Substitutions in a minibinder against a MarR family regulator

The surface this binder covers is made of helices and connecting loops, where serines and exposed backbone lie among hydrophobic side chains, arginines and an acidic patch. It belongs to a DNA-binding MarR family transcriptional regulator from Catenuloplanes. Every structure and binding outcome here comes from computation, with none measured.

Target sequence: MASDRDPDVAAAVDAAADGLLTAFDDDLPQPLSASQLRAVLALESLPGGVNLRGLADRLGVVLSSASRLSDRLVAAGLLDRRQSDADRREVLVRLSPSGRRFLAEMRARRRERLARVLARMTPDDRAALRRGLEAFREAAD

Starting binder sequence: SNRELIEALFNLDESFADKIDEYLDDGSISDDEFERILDDYLAGVREAKREAEDSDVSAEYPTLIDLMMLYARQAERALRRRRRRRRRRRRRR

The two are predicted to dock like this:
Amino acid sequence: MASDRDPDVAAAVDAAADGLLTAFDDDLPQPLSASQLRAVLALESLPGGVNLRGLADRLGVVLSSASRLSDRLVAAGLLDRRQSDADRREVLVRLSPSGRRFLAEMRARRRERLARVLARMTPDDRAALRRGLEAFREAAD
Amino acid sequence: SNRELIEALFNLDESFADKIDEYLDDGSISDDEFERILDDYLAGVREAKREAEDSDVSAEYPTLIDLMMLYARQAERALRRRRRRRRRRRRRR
Repeated sequence: MASDRDPDVAAAVDAAADGLLTAFDDDLPQPLSASQLRAVLALESLPGGVNLRGLADRLGVVLSSASRLSDRLVAAGLLDRRQSDADRREVLVRLSPSGRRFLAEMRARRRERLARVLARMTPDDRAALRRGLEAFREAAD
Repeated sequence: SNRELIEALFNLDESFADKIDEYLDDGSISDDEFERILDDYLAGVREAKREAEDSDVSAEYPTLIDLMMLYARQAERALRRRRRRRRRRRRRR
């Protein structure tokens, strides 16, 4: 039976996003607070690292807050510290090899769960979804 | 003002993380007490969301709110899981 109205696309996207967030929570390799995860994600885009002021600026927090957060993440093994090549007195924080593995594993688990959902869709619906997401990404740019 | 609001969210999030650790690790916080703590956390996040809608904030602020909501859902599942285990133990005595 054909509907007289198209479904509200924004509401459908919102509902799908909710379902995806719920599906991933049990599979996180290590529980991180929102602030900790935000810091790890910010440092992923900075492979050479950043000093604490740079981290504080990216997170929008005062230096002491960035320092406490970095200490916790270093203790957890997700960040390490190194001397700057440009200034040996300057200490940079960056993702450790374990921190990069954490993000890689997080994303792999998310893709695996998405793959199980996608496998229940028809090939035509999967292709339509891919095209829709590509268009959305370009428009959001 | 934006920096003050982000700092407040950071402190709320870190305080909540400490409470989750206490709840899960040493049992010093009851299920009912943790539910109240979770409700307070959610109230703080929702207030911050309303405040952000009234101001010009960076893209990083909405992202932090989304991650805090995700973290709260993780905590809620942990609460429900522990309550189910305690109910099963009580049925067996």

The 93-residue binder uses helix 1 to cover target S33 to S35 and parts of G60 to R72, while helix 3 runs past target R38, A34 and L32 toward D25. Substitutions are always in the binder, and each design is built from and compared with the incumbent, the best design so far.

Problem. What follows from E to S at position 14 and D to E at position 18, both in helix 1?

Solution. Predicted binding is about the same, and the incumbent stays. S14 gives up a hydrogen bond to target S33 and a salt bridge with target R72, while position 18 remains peripheral. New links from binder D21 to target R72 and binder N11 to target R68 may compensate.

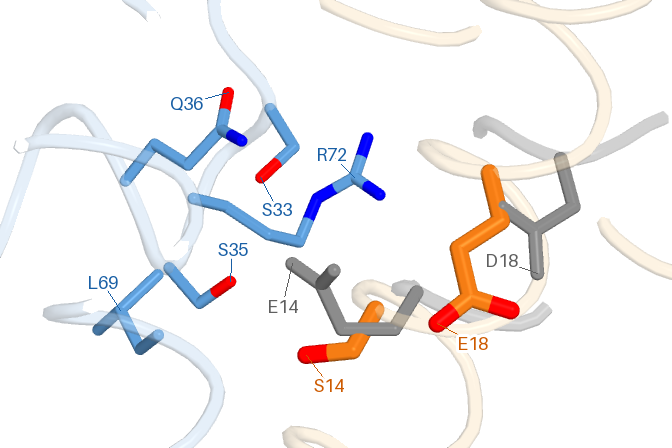
E to S at position 14 and D to E at position 18, with old side chains gray, new ones orange, and target residues including S33, S35 and R72 blue. Throughout, dashed lines are the polar contacts of just the one model drawn; the description keeps to bonds found in a majority of the models.

Problem. How does helix 1 respond to I to R at position 6 with D to E at position 18?

Solution. Expected binding hardly changes, so neither is kept. Binder I6 rests against target G60, whereas arginine only grazes it, suggesting that this contact contributes little. Position 18 still just brushes target R72.

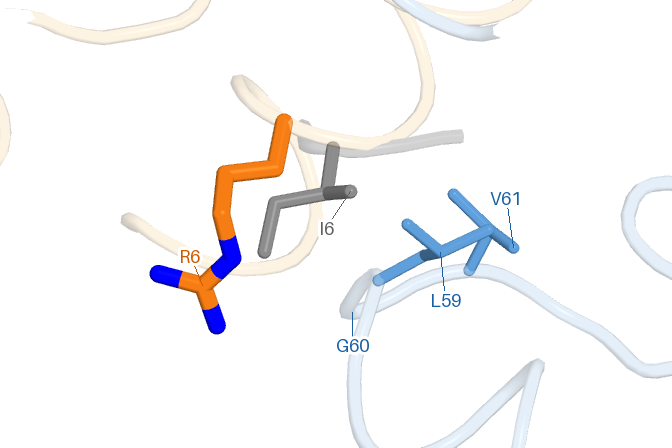
I to R at position 6, beside target L59, G60 and V61.

Problem. In helix 3, what comes of A to L at position 78 and R to G at position 90?

Solution. Predicted binding is stronger, and this design becomes the incumbent. Neither position holds a lasting contact with the target before or after, and binder Q74 leaves target D25, so the contacts do not explain the gain.

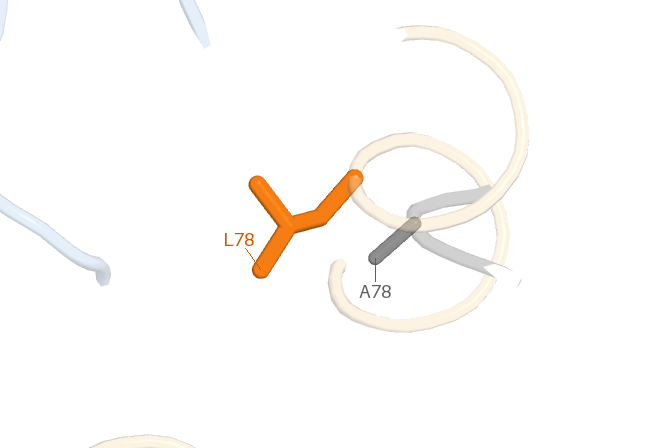
A to L at position 78, with no target residue near enough to draw.

Problem. What happens with D to P at position 13 and Y to L at position 71?

Solution. By the model, the design is far less likely to bind and cannot be placed reliably. Binder D13 had hydrogen-bonded to target S33 and S35 and the backbone of A34 and S35, while binder Y71 covered target P31 to S33. Proline cannot supply those bonds and may distort helix 1, though either substitution could contribute.

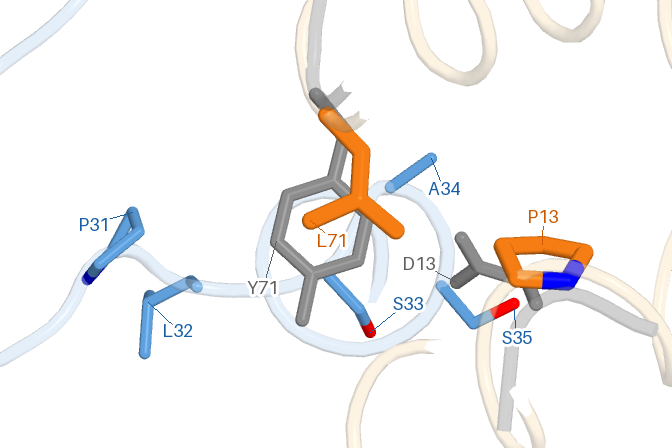
D to P at position 13 and Y to L at position 71, overlaid on the incumbent's pose beside target P31 to S35.

Problem. How does I to Q at position 6 fare alongside Y to R at position 71?

Solution. This is expected to be a weaker binder. Q6 preserves the contact with target G60, but R71 merely skims target L32, where tyrosine lay across P31 to S33. Losing that ring packing is the likelier cause.

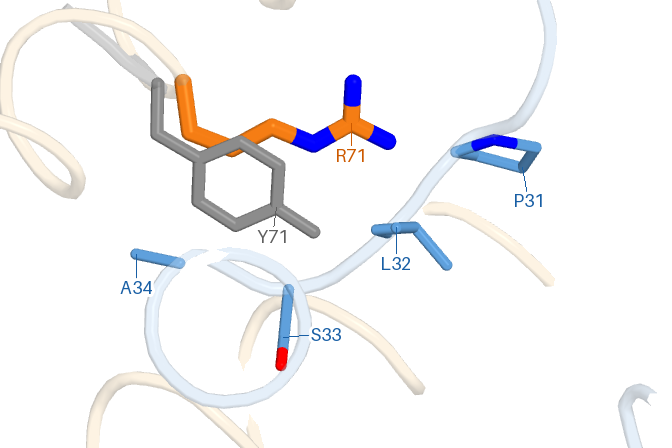
Y to R at position 71, near target P31 to A34.

Problem. What if Y to R at position 71 comes with L to I at position 70?

Solution. Predicted binding is weaker. Position 70 shifts from target L21 to D25 and L28, and binder R71 meets target L28 and hydrogen-bonds to the backbone of P29 and L32. These new contacts apparently fail to replace the old packing.

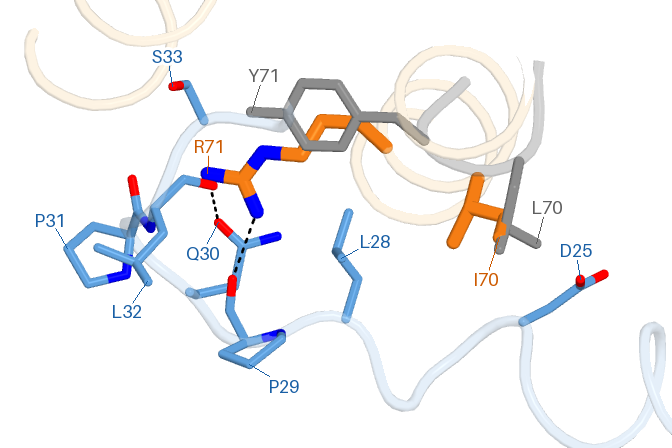
Y to R at position 71 and L to I at position 70, with target D25 and L28 to S33.

Problem. What is the effect of L to P at position 67 and R to Y at position 77?

Solution. The model makes this design less likely to bind. P67 keeps target A34 but loses R38, Y77 has only a loose hold on target T22, and binder M68 leaves target A34. Proline lacks a backbone amide hydrogen and may also unsettle helix 3.

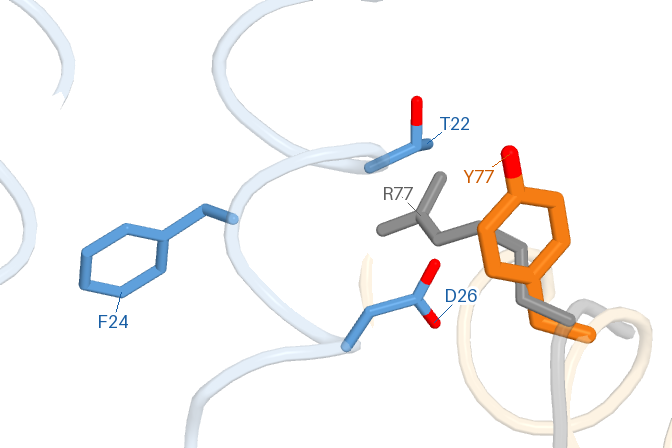
R to Y at position 77, near target T22, F24 and D26.

Problem. How do L to F at position 64 and L to M at position 67 fare in helix 3?

Solution. The design is expected to be a stronger binder, and both substitutions carry forward. Position 64 extends its reach from target R38 to include A34 and S35, while position 67 adds target L37 to A34 and R38. A broad ring and a flexible methionine plausibly cover this target helix better, though their contributions are not separated.

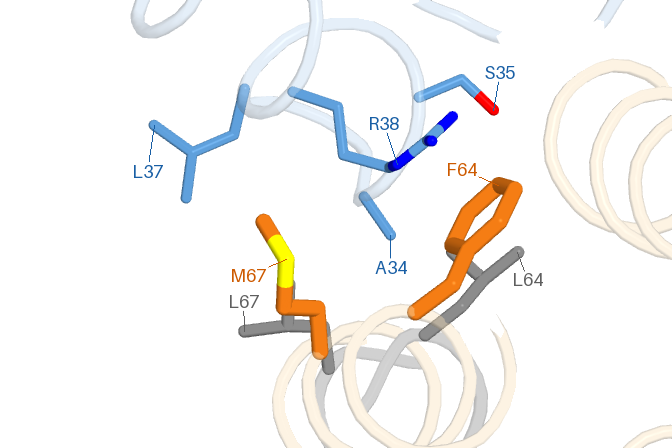
L to F at position 64 and L to M at position 67, against target A34, S35, L37 and R38.

Problem. What results from I to G at position 6 and E to W at position 7?

Solution. Binding becomes far less likely by the model, which finds no dependable arrangement. Binder I6 had touched target G60, and binder E7 had lain against target V61 and V62, hydrogen-bonding to S65 and the V62 backbone. Tryptophan probably cannot reproduce those bonds, and glycine may loosen the helix.

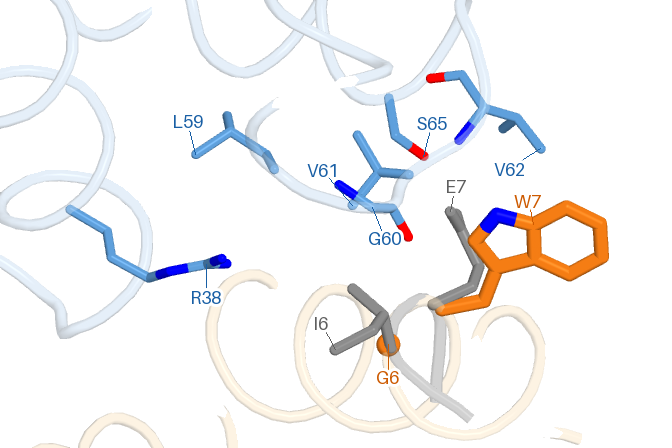
I to G at position 6 and E to W at position 7, near target G60, V61, V62 and S65.

Problem. Consider E to D at position 7, Y to H at position 71 and R to Q at position 77. What changes?

Solution. Predicted binding is much weaker. The shorter D7 retains both hydrogen bonds but loses target V61, H71 keeps only target S33, and Q77 loses a faint touch on target T22. Contacts with target Q30 also disappear. Thinner packing at several sites may add up.

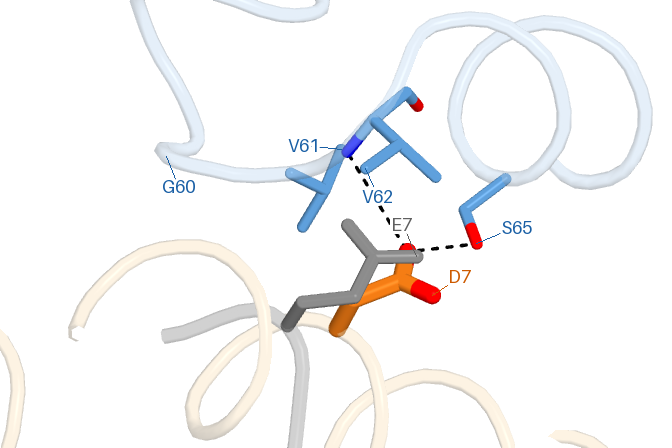
E to D at position 7, beside target V61, V62 and S65.

Problem. What about E to R at position 7 with R to M at position 81?

Solution. A far weaker binder is expected. R7 only brushes target G60 and V62, forfeiting both hydrogen bonds, while M81 loses a marginal contact with target L28. Position 7 seems the main cause, since arginine's side chain cannot accept a bond from a backbone amide.

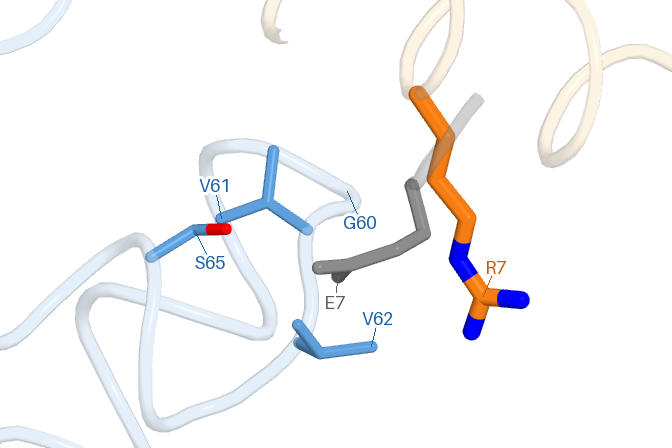
E to R at position 7, with target G60 to V62 and S65.

Problem. How does a design fare with F to L at position 10, Q to F at position 74 and R to K at position 77?

Solution. Modelled binding is roughly level, and the incumbent remains. L10 loses target S35 but still covers V61, S65 and L69, so a smaller hydrophobic residue may suffice. F74 keeps target P31, and a salt bridge from K77 to target D27 may offset the one lost between binder E14 and target R72.

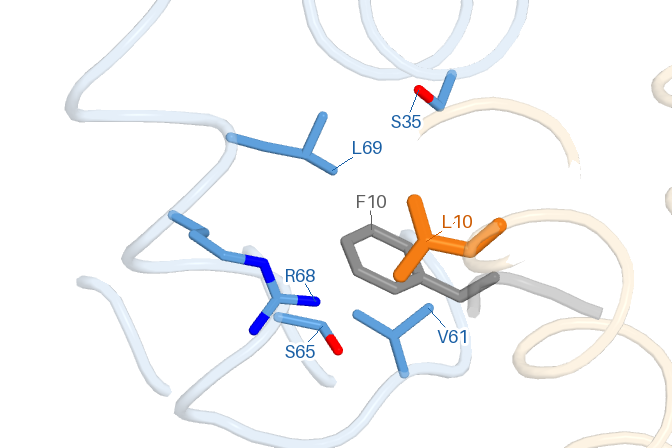
F to L at position 10, among target S35, V61, S65 and L69.

Problem. What follows from D to N at position 13, R to Q at position 77 and R to D at position 85?

Solution. The model rates binding far less likely and yields no trustworthy complex. Binder R77 and R85 had little or no target contact, which points toward position 13. Neutral asparagine may serve the hydroxyls and backbone amides of target S33 to S35 less well than a carboxylate, although this substitution is not isolated.

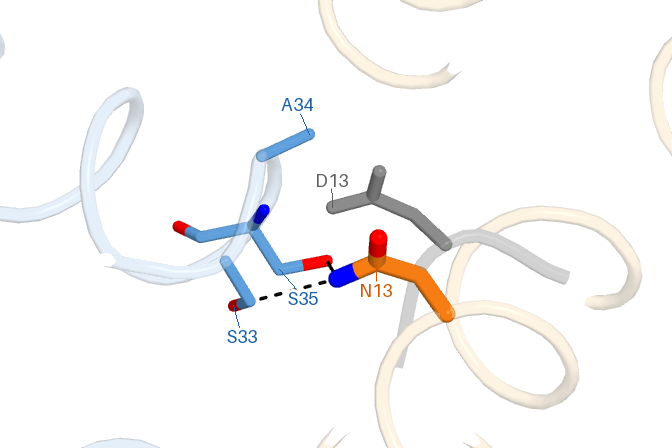
D to N at position 13, beside target S33, A34 and S35.

Problem. What comes of E to Q at position 7, M to A at position 68 and Y to F at position 71?

Solution. Predicted binding is stronger, and all three enter the incumbent. Q7 has glutamate's reach and preserves its contacts, A68 largely withdraws from target A34, and F71 holds target L32 and S33 while releasing P31. Binder Q74 gains a hydrogen bond to the target L32 backbone, and binder R77 a salt bridge with target D26. These may help, but no single substitution can be credited.

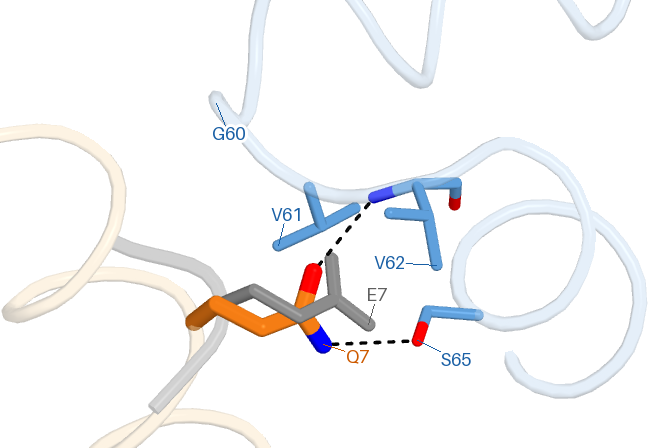
E to Q at position 7, next to target V61, V62 and S65.

Problem. What do N to D at position 2 and I to V at position 20 do?

Solution. Expected binding is essentially unchanged, and neither is adopted. This fits two helix 1 positions that make no consistent target contact in either form.

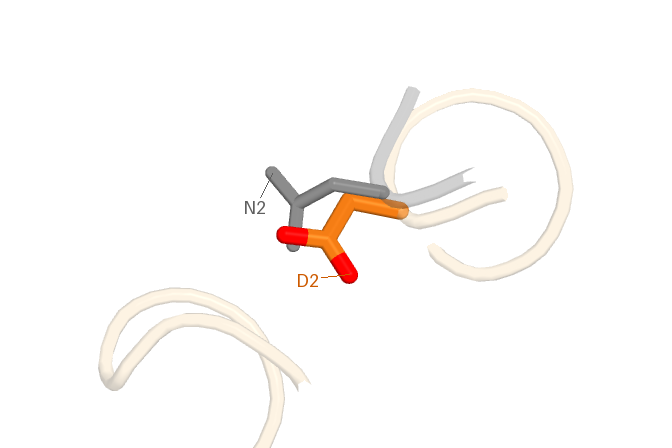
N to D at position 2, with no target residue within drawing range.

Problem. What is the outcome of Q to K at position 7, N to A at position 11 and F to M at position 64?

Solution. This design is much less likely to bind, by the model, and its placement is uncertain. Binder N11 had only grazed target S65. More plausible causes are lysine's inability to accept Q7's hydrogen bonds and removal of the ring covering target A34, S35 and R38.

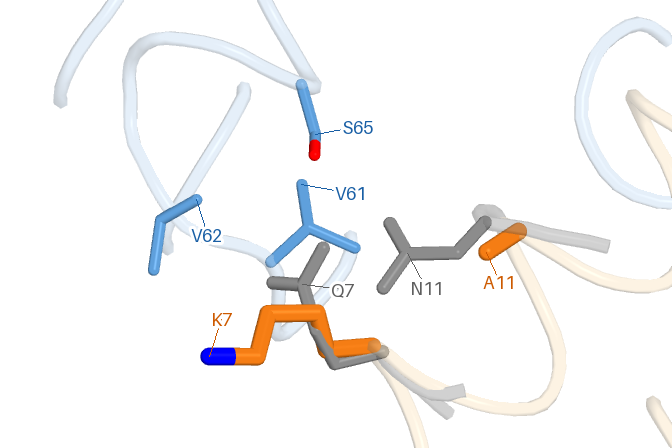
Q to K at position 7 and N to A at position 11, near target V61, V62 and S65.

Problem. How do N to D at position 11 and R to E at position 85 fare?

Solution. Predicted binding holds about steady, leaving the incumbent in place. Position 11 still skims target S65 and position 85 stays clear of the target, which may be why both tolerate an acid.

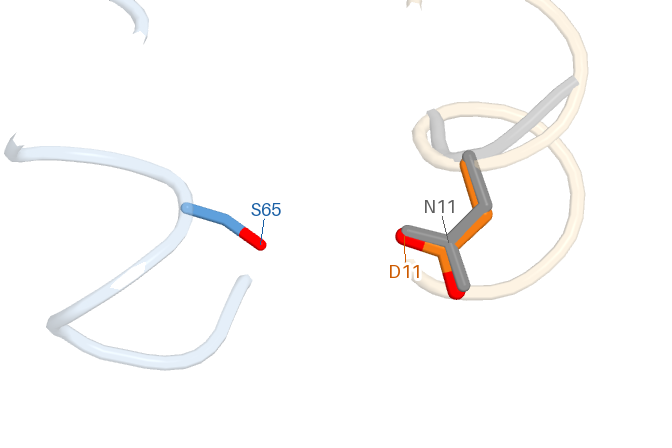
N to D at position 11, beside target S65.

Problem. What happens with R to M at position 3 and F to Y at position 71?

Solution. An equally good binder is expected, and the incumbent is retained. Position 3 remains at the fringe, near target G60. Either ring at position 71 covers target L32 and S33, so the hydroxyl seems to matter little, although binder Q74 loses its hydrogen bond.

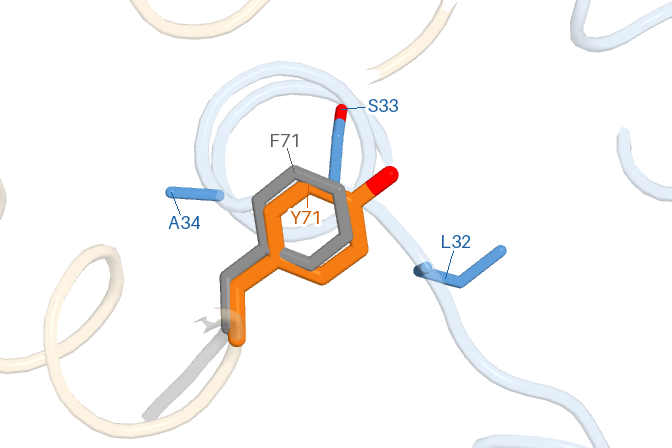
F to Y at position 71, against target L32, S33 and A34.

Problem. What results from E to A at position 60 and F to H at position 64?

Solution. Predicted binding is far weaker. A60 abandons the salt bridge with target R38, although H64 keeps the ring's contacts and adds a hydrogen bond to that arginine. Binder D13 also loses its bonds to target S33 and A34. The missing charge pair, the more polar ring or both may be responsible.

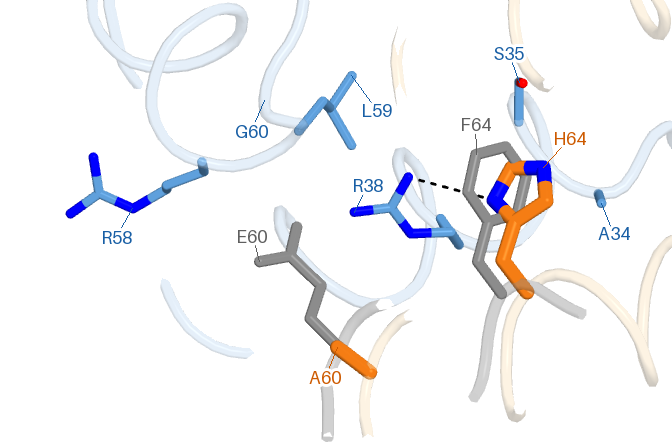
E to A at position 60 and F to H at position 64, near target A34, S35 and R38.

The best design overall carries Q7, F64, M67, A68, F71, L78 and G90. Its predicted binding is far stronger than that of the start, and its interface is modelled with confidence.

Final binder sequence: SNRELIQALFNLDESFADKIDEYLDDGSISDDEFERILDDYLAGVREAKREAEDSDVSAEYPTFIDMAMLFARQAERLLRRRRRRRRRRGRRR

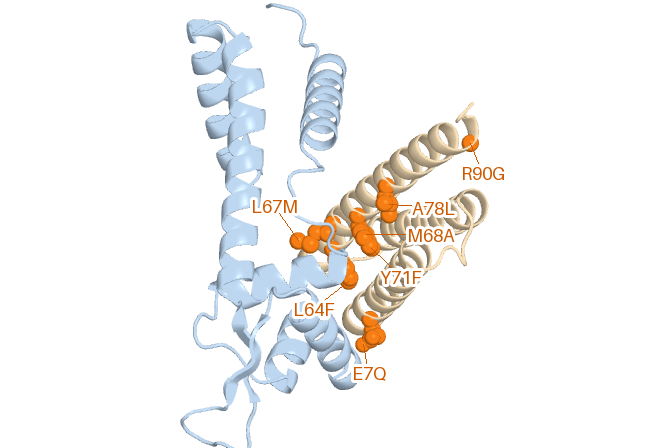
The final complex, with the target pale blue, the binder pale orange and side chains that differ from the start as orange spheres.

On binder helix 1, the predictions favor two polar anchors. One is aspartate at position 13, bonding to target S33 to S35. The other is glutamine or glutamate at position 7, an acceptor long enough to lie on target V61 while bonding to S65 and the V62 backbone. Between them, position 10 suits phenylalanine or leucine.

On helix 3, they favor phenylalanine at position 64 with methionine at position 67 over target A34 to R38, glutamate at position 60 to pair with target R38, and phenylalanine or tyrosine at position 71 against target L32 and S33. Binder L78 and G90 are favored as a pair, for reasons the contacts leave open.

Judging from designs that each combine substitutions, the choices to avoid are proline within the contact helices, asparagine at position 13, aspartate, tryptophan or a basic residue at position 7, leucine, histidine or arginine at position 71, and alanine at position 60 together with histidine at position 64.